Client: Which surface of the target does this antibody cover?

Consultant: A mostly helical patch on a DUF1311 domain-containing protein from Acinetobacter, where hydrophobic side chains lie beside polar and charged ones. The structures and outcomes here are computed rather than measured, with each effect judged by comparing predicted interfaces.

Client: The target sequence is: MEFEKILISKFGLGLLMIVMSNLSYAELVQKLSQTQYDQRLQQYTVQINETKKVLDDPSAKSDAATQKHAFCTRLKVYQQIADMSQANIKLGGANIMLMAANSFLERQKQSFTDSGMTEQVFCAASKVEH

The starting Fv is: VH: QVQLVQSGAEVKKPGSSVKVSCKASGGNFTYRFISWVRQAPGQGLEYLGEVFIPFDETNYNKKFKGRVTITADKSTSTAYMELSSLRSEDTAVYYCARFAYGDDDDEDSQDYWGQGTMVTVSS VL: DVVMTQSPLSLPVTLGQPASISCRSSQSVVYSNGYNILNWFQQRPGQSPRRLIYKISNRDSGVPDRFSGSGSGTDFTLKISRVEAEDVGVYYCMQLNLNGLTFGQGTKLEIK

Predicted complex (target, then binder):
């Protein structure tokens, strides 16, 4: 009973996060105006640039777990850019952003294949604790 | 109208470096590649590399990867190409360019070239 | 790295006759992912290059219809149905992909 209440509370919080994630995905694949598309790209650009502070700054002093999390976030954001751009391919900048995002993702997929690893395996380990 | 305006001609000694600027005006600078291409006297066009400006992601011709650095500054709409360890065979006109990848119905369908920057490497 | 090989490198043509320039890539130029693009450029004496043909066969604005592009896979062709005096110059093919771009060596077209 207390365990079930605690599990339900954590499940309810996790369900909220799942719902929020699903809503974000739905927004990514919907048809947008040019202004809405540009605003979403700006938001994604901020997220990509934040990962650069961890991954690309030679003065950064972060541990391997933080670097892994930043890298997996970058992969997710590039995929979100690709999905949104494909759904809105007729908008200005969408074709270029799709090409650039897929270029990054393809280079990472090749690197994983060369090492015998997949993105799912690499990034899944950074997720949930018990 | 999109315009790419480059810095002026340079005369350099072997072993030094040169940094050429390319200022863009009259268009969207942020969601673009800026590419660098050179042409030695009497020779063909040669790609050096490019930068994707939103994320500062670069691609380099392997021939030059150790010597070429390409950057961009969004606040000034300016791209830069730096070539180090200059040799006499690096004497060329250096162009920045914006090549179209996309649709054929607006400025995204057009290619734009800078006016070129002559770099002369001589002792 | 993609290598683009043009043939011929020198093309003397009689005024009013057709001309044909071949471009071969070391890797397939395929639009399966939308990223592989093949373009043709003209460089007149003393001028910067200009794009003539984009995406294999599309003429740029202001390019005469005597210019046409064709090809697929690794083999591409630029044709001029009737060469005019203003067509003198060097012609380049260029492949554009996710890792950058590569020019062919150029074909110098001259009037005999």
């Amino acid at each position: 009973m207390e365990f079930e209440k605690i599990l339900i509370s954590k499940f309810g919080l996790g369900l909220l996060m799942i719902v929020m994630s699903n809503l974000s995905y739905a927004e990514l694949v919907q048809k947008l105006s040019q202004t809405q598309y540009d605003q979403r790209l700006q938001q994604y650009t901020v997220q990509i640039n934040e990962t650069k502070k961890v991954l690309d700054d030679p003065s950064a002093k972060s541990d391997a777990a933080t670097q892994k999390h930043a890298f997996c976030t970058r992969l997710k954001v590039y995929q979100q850019i690709a999905d949104m751009s494909q759904a809105n391919i007729k908008l200005g900048g969408a074709n270029i952003m799709l090409m650039a995002a897929n270029s990054f993702l393809e280079r990472q997929k090749q690197s994983f294949t060369d090492s015998g690893m997949t993105e799912q395996v690499f990034c899944a380990a950074s997720k949930v604790e018990h | 109208q999109v315009q790419l305006v480059q810095s002026g001609a340079e005369v350099k000694k072997p072993g030094s470096s040169v940094k050429v600027s390319c200022k863009a005006s009259g268009g969207n600078f942020t969601y673009r590649f800026i590419s660098w291409v050179r042409q030695a006297p009497g020779q063909g066009l040669e790609y050096l590399g490019e930068v994707f400006i939103p994320f500062d992601e670069t691609n380099y011709n392997k021939k030059f990867k150790g010597r070429v650095t390409i950057t961009a500054d969004k606040s000034t709409s300016t791209a830069y190409m730096e070539l180090s360890s200059l040799r006499s065979e690096d004497t060329a006109v250096y162009y920045c360019a914006r090549f179209a990848y996309g649709d054929d119905d607006d400025e995204d369908s057009q290619d734009y070239w800078g006016q070129g920057t002559m770099v002369t490497v001589s002792s | 790295d993609v290598v683009m090989t043009q043939s011929p490198l020198s093309l003397p043509v009689t005024l009013g006759q057709p001309a044909s320039i071949s471009c071969r890539s070391s890797q397939s130029v395929v639009y399966s992912n939308g990223y592989n693009i093949l373009n043709w450029f003209q460089q007149r004496p003393g001028q910067s290059p200009r794009r003539l043909i984009y995406k294999i066969s599309n003429r740029d604005s202001g390019v005469p219809d005597r210019f046409s592009g064709s090809g697929s896979g690794t083999d591409f062709t630029l044709k001029i149905s009737r060469v005019e005096a203003e067509d003198v110059g060097v012609y380049y093919c260029m492949q554009l992909n996710l890792n950058g771009l590569t020019f062919g060596q150029g074909t110098k077209l001259e009037i005999k």

Where do they meet?

Consultant: Numbering runs sequentially along each chain, without an antibody scheme, and binder residues carry VH or VL. In CDR-H1, VH Y31 rests on target L41 and M97, and VH F33 on I96 and A100. In CDR-H2, VH F52 covers target I96, M97 and A100, VH F55 lies against T45, I48, Y78, I81 and M97, and VH E57 hydrogen-bonds to Y78. VH Y101 and VL Y35 both meet target M99, while VL L98 meets S103.

Client: What happens with VH D56Q and VL L98Y together?

Consultant: The variant ranks better and becomes the template, the design on which further replacements are made. In CDR-L3, the leucine touches target S103 and forms a backbone hydrogen bond with it. Tyrosine keeps both interactions, extends across M99, N102 and E106, and hydrogen-bonds to N102. VH position 56, in CDR-H2, only grazes target K52 with either side chain. The pose also shifts, bringing VH F33 onto target M99 and VH N59 onto R107. Tyrosine looks the likelier contributor, but this pair alone cannot separate the two effects.

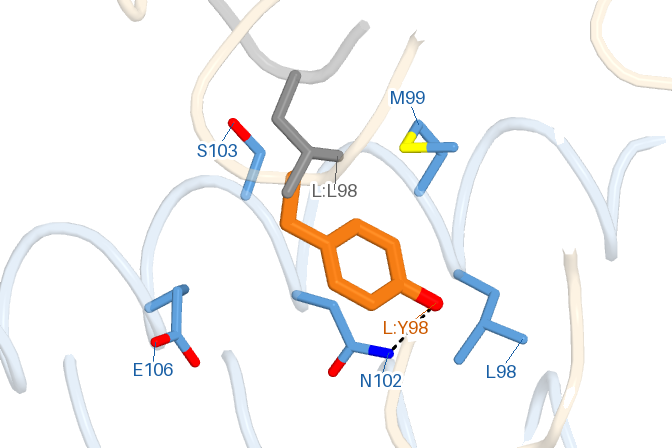
VL L98Y is shown with the old side chain in gray, the new one in orange, and target L98, M99, N102, S103 and E106 in blue. The close-ups each come from a single predicted structure, whose polar contacts are dashed; the text counts only contacts that most of the models share.

Client: How does VH Q56R fare on that template?

Consultant: It ranks worse, so glutamine stays. Arginine makes just as little contact with target K52, and VL Y35 loses its packing against M99. A positive charge near a lysine may be unfavorable, though that is an inference.

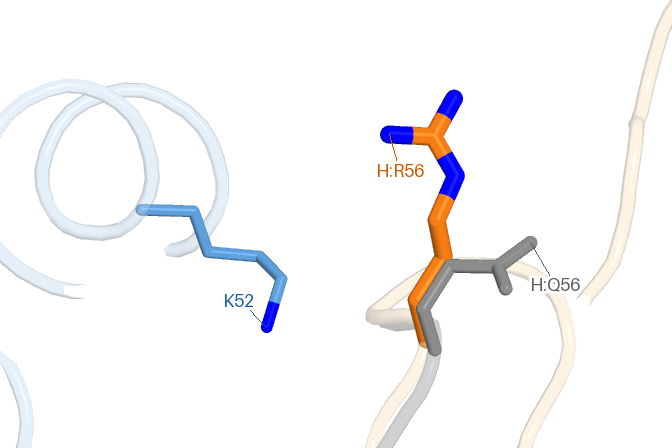
VH Q56R is shown beside target K52.

Client: And VL N33H, in CDR-L1?

Consultant: The ranking is about the same, and the template keeps asparagine. That residue hydrogen-bonds to target Q86, while histidine bonds to both Q86 and N102. An added hydrogen bond need not help, since polar groups give up bonds to water to form it.

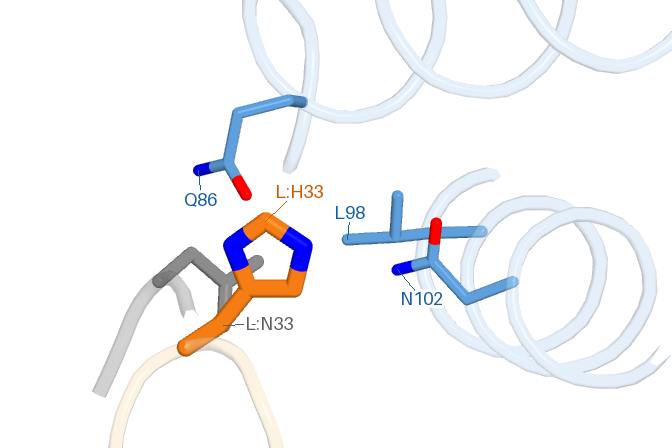
VL N33H appears with target Q86, L98 and N102.

Client: What about VH G102S, in CDR-H3?

Consultant: It ranks level with the template and is not carried forward. Glycine and serine both merely brush target N95, so the added hydroxyl finds no evident partner.

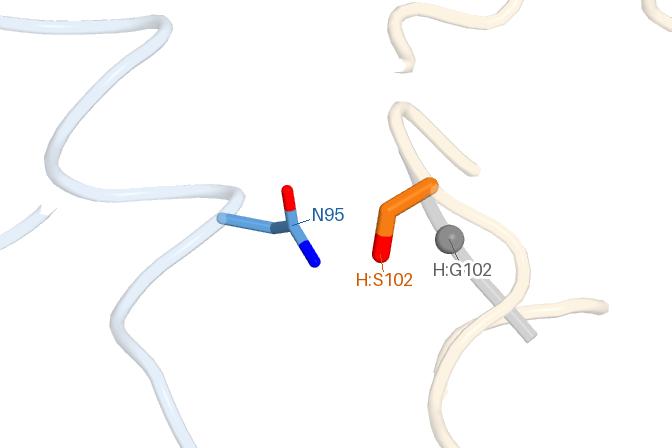
VH G102S is drawn next to target N95.

Client: Suppose VH Q56D restores the original aspartate.

Consultant: That makes no real difference, and the template retains glutamine. Both side chains have only marginal contact with target K52. This variant differs from the start by VL L98Y alone, however, so it points to that replacement as the source of the earlier gain.

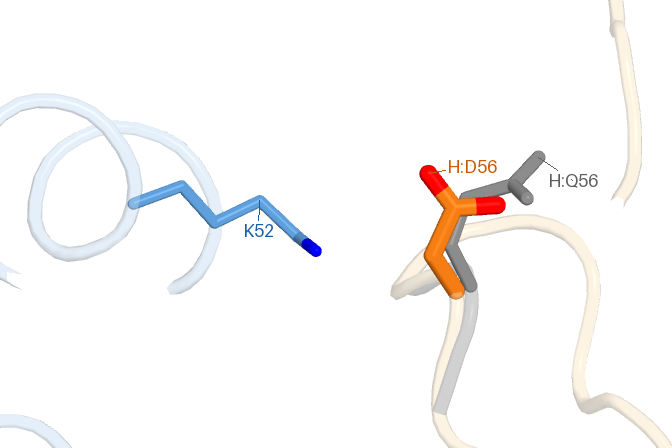
VH Q56D is shown with target K52.

Client: What does VH F33M do?

Consultant: It ranks about the same, so phenylalanine remains. The ring covers target I96, M99 and A100, and methionine keeps the latter two. Elsewhere, VH F52 comes off target I96 and VH E57 loses its hydrogen bond to Y78, while VL Y98 gains a backbone hydrogen bond with R107. A flexible hydrophobic side chain seems an adequate substitute here.

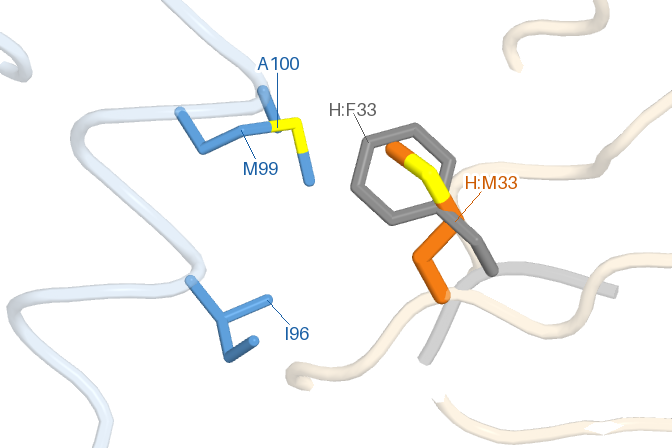
VH F33M appears with target I96, M99 and A100.

Client: And VH F52L, which faces much the same patch?

Consultant: This variant ranks far worse and is dropped. Phenylalanine lies over target I96, M97 and A100, but with leucine the antibody cannot be placed reliably, so there are no new contacts to interpret. Hydrophobicity alone appears insufficient, and the position may need the breadth and flatness of the ring.

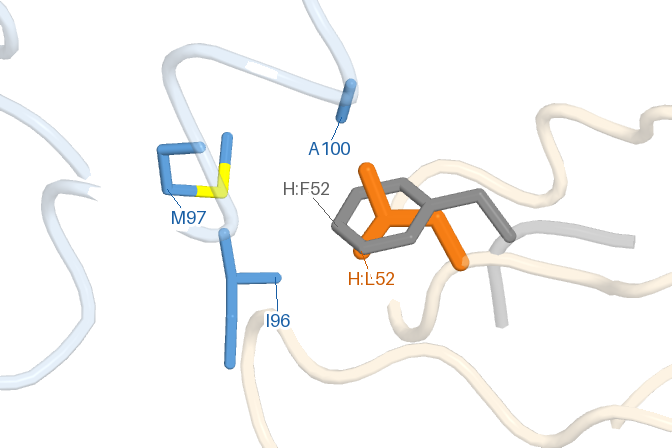
VH F52L is shown with target I96, M97 and A100.

Client: How about VH D104E, in CDR-H3?

Consultant: The ranking hardly moves, and aspartate stays. Its hydrogen bond to target N95 gives way to glancing contacts between glutamate and N95 and I96. The charge is preserved, and that particular bond seems dispensable.

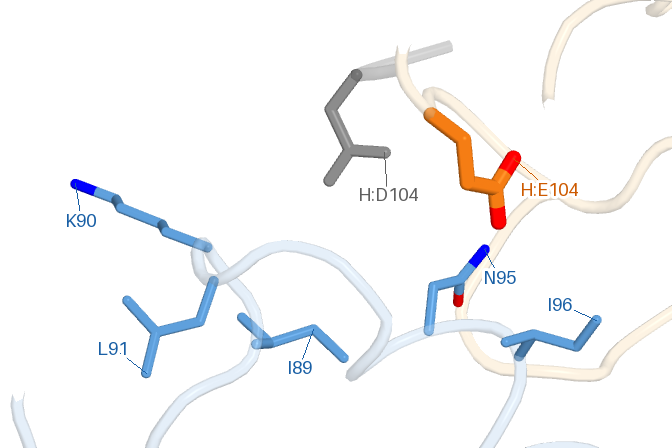
VH D104E is drawn with target I89, K90, L91, N95 and I96.

Client: Back in CDR-L3, what comes of VL Y98Q?

Consultant: It ranks on a par with the template, which keeps tyrosine. Glutamine retains the backbone hydrogen bond with target S103 and the packing against S103 and E106, but gives up M99 and N102. The aromatic ring therefore looks optional. Both residues reach E106, unlike the starting leucine, so reach and a polar tip may be what suits this spot.

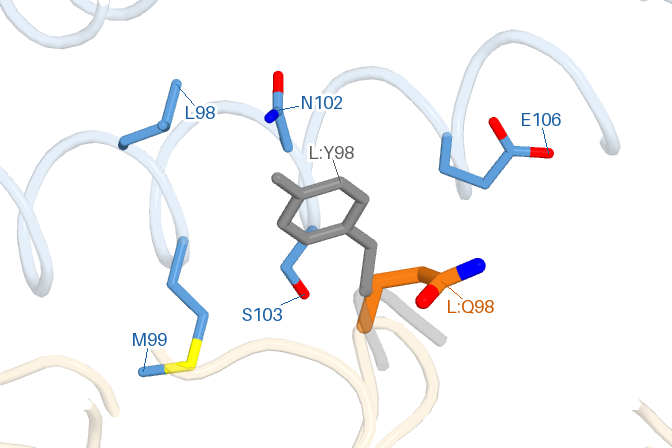
VL Y98Q appears with target L98, M99, N102, S103 and E106.

Client: What is the effect of VH E57D?

Consultant: The variant ranks better and is the new template. Glutamate hydrogen-bonds to target Y78 and leans on F104. Aspartate, one methylene shorter, keeps the hydrogen bond without that packing, and VH Y31 gains a hydrogen bond to target T45. The shorter acid may let the loops settle more comfortably, although the contacts do not establish the cause.

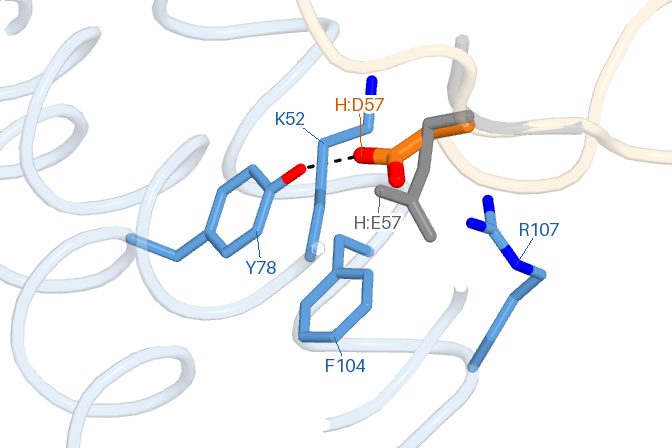
VH E57D is shown with target K52, Y78, F104 and R107.

Client: What if VH F52L is combined with VH Q56L?

Consultant: Together they rank far worse, and neither is kept. The template's ring contacts with target I96, M97 and A100, and its faint contact with K52, give way to an uncertain placement of the whole antibody. VH F52L does this alone on the earlier template, so it could account for the result. The effect of VH Q56L remains unknown.

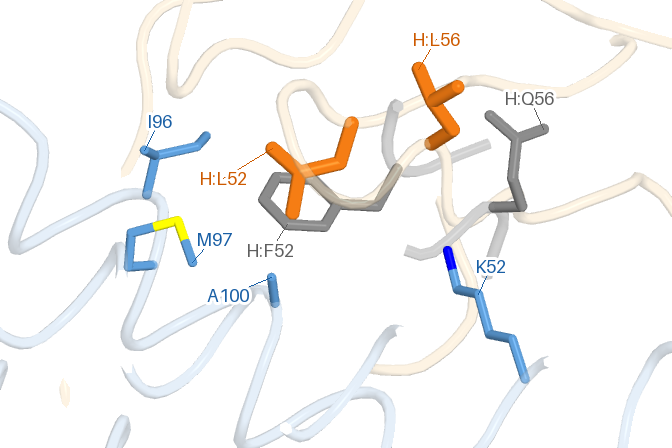
VH F52L and VH Q56L are drawn with target K52, I96, M97 and A100.

Client: Where does VH Y101K, in CDR-H3, land?

Consultant: About even with the template, so tyrosine is retained. It touches target I96 and M99, whereas lysine keeps only M99, plausibly through its hydrocarbon stem. VH D57 trades its hydrogen bond to target Y78 for a salt bridge with R107. VH Y31 also loses its bond to T45, and VH R32 its packing against I96. These changes may offset one another.

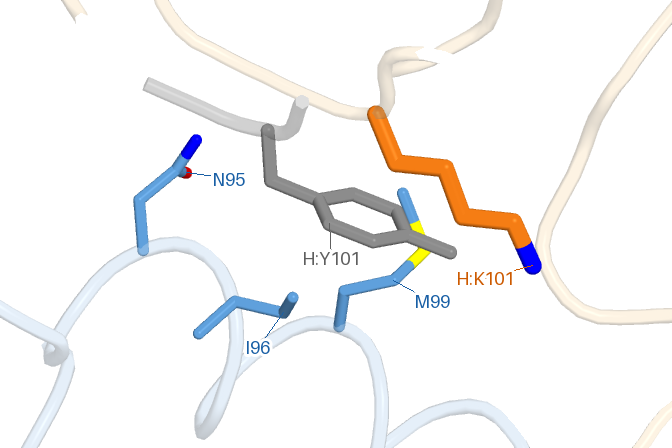
VH Y101K appears with target N95, I96 and M99.

Client: And VH R32I with VH F55G?

Consultant: That pair ranks far worse, leaving the template as it is. Beforehand, VH R32 in CDR-H1 rests on target I96, and VH F55 sits among T45, I48, Y78, I81 and M97. Afterward, no dependable pose emerges. Glycine removes a large ring from a mostly hydrophobic site and loosens the backbone, making it the natural suspect, but neither replacement is isolated.

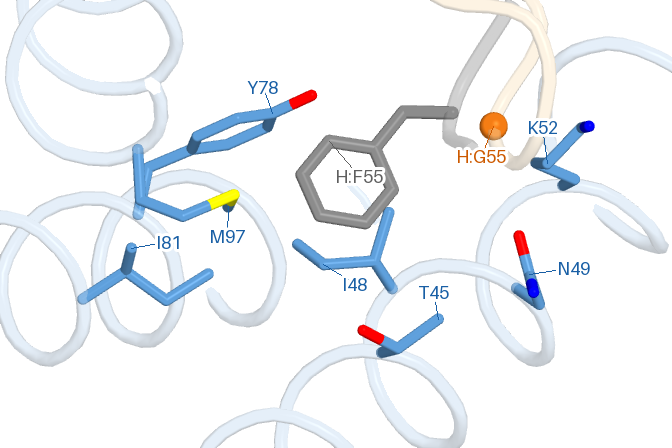
VH F55G, with the variant laid onto the template's pose, is shown with target T45, I48, N49, K52, Y78, I81 and M97.

Client: How does VH D57L compare?

Consultant: It ranks far worse, so aspartate stays. Leucine's side chain cannot make the hydrogen bond to target Y78, and the prediction yields no trustworthy arrangement of the complex. Other variants lose that bond without penalty, so its loss is unlikely to be the whole explanation. More plausibly, the surroundings of target Y78 and R107 favor an acidic, or at least polar, group.

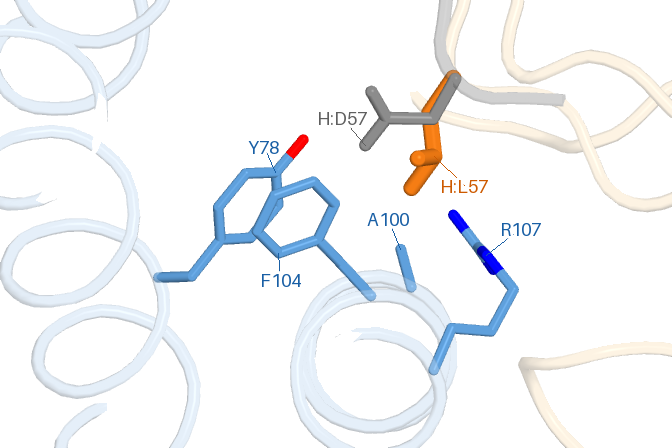
VH D57L, with the variant laid onto the template's pose, is shown with target Y78, A100, F104 and R107.

Client: What about VH R32F by itself?

Consultant: The ranking is essentially unchanged, and arginine remains. Its packing against target I96 dwindles to a light touch with phenylalanine. The hydrogen bond from VH Y31 to target T45 disappears, as does the backbone bond between VH T58 and R107. This tolerance adds to the suspicion about VH F55G, although phenylalanine cannot tell us how isoleucine behaves at VH position 32.

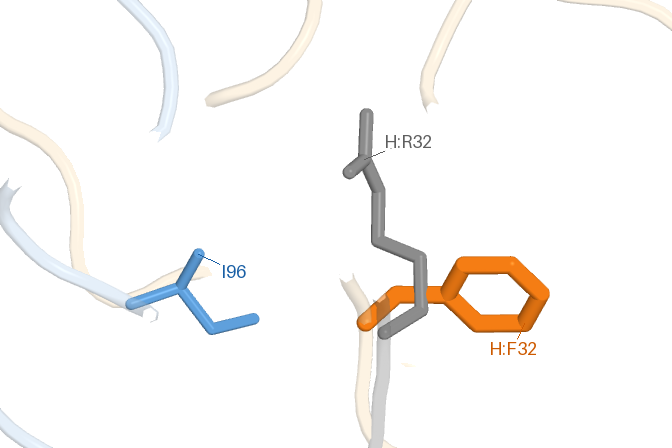
VH R32F is drawn beside target I96.

Client: What does VH Q56D do on the present template?

Consultant: It ranks far better and becomes the template. Where glutamine only skims target K52, aspartate now packs against it and forms a salt bridge. VH D57 also gains contact with target F104, and VL Y31 with M99. The same replacement is neutral beside VH E57, and the two backgrounds differ only at that neighbor. The shorter VH D57 may allow the loop to bring the opposite charges together, which shows why a neutral replacement can deserve another look after a nearby change.

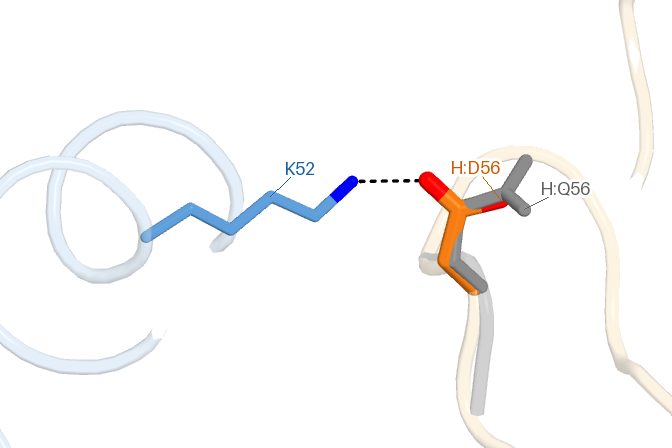
VH Q56D appears next to target K52.

Client: Which design is best overall?

Consultant: That variant, which ranks far better than the start and has a confidently predicted interface. Its net replacements are VH E57D and VL L98Y, since VH position 56 is back to aspartate. Its sequence is: VH: QVQLVQSGAEVKKPGSSVKVSCKASGGNFTYRFISWVRQAPGQGLEYLGEVFIPFDDTNYNKKFKGRVTITADKSTSTAYMELSSLRSEDTAVYYCARFAYGDDDDEDSQDYWGQGTMVTVSS VL: DVVMTQSPLSLPVTLGQPASISCRSSQSVVYSNGYNILNWFQQRPGQSPRRLIYKISNRDSGVPDRFSGSGSGTDFTLKISRVEAEDVGVYYCMQLNYNGLTFGQGTKLEIK

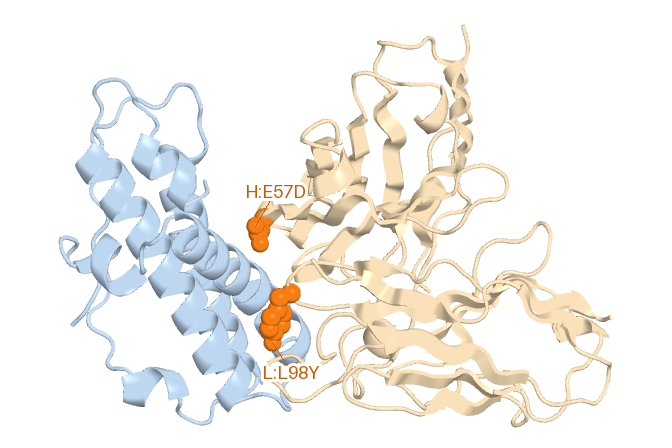
The whole final complex has the target in pale blue, the binder in pale orange, and the side chains from VH E57D and VL L98Y as orange spheres.

Client: So what does this target want from a binder?

Consultant: The predictions favor a CDR-H2 that combines aromatic packing with short acids. That means phenylalanine at VH 52 over target I96, M97 and A100, and probably at VH 55 against I48, Y78 and I81. Aspartates at VH 56 and 57 do best as a pair, forming salt bridges with target K52 and R107 in the final model. At VL 98, a long side chain with a polar tip, tyrosine or glutamine, suits target S103 and E106.

There is more latitude at VH 32, 33, 101, 102 and 104 and at VL 33, where the single replacements change little. The predictions argue against leucine at VH 52 or 57, arginine at VH 56 and, less certainly, removing the ring at VH 55.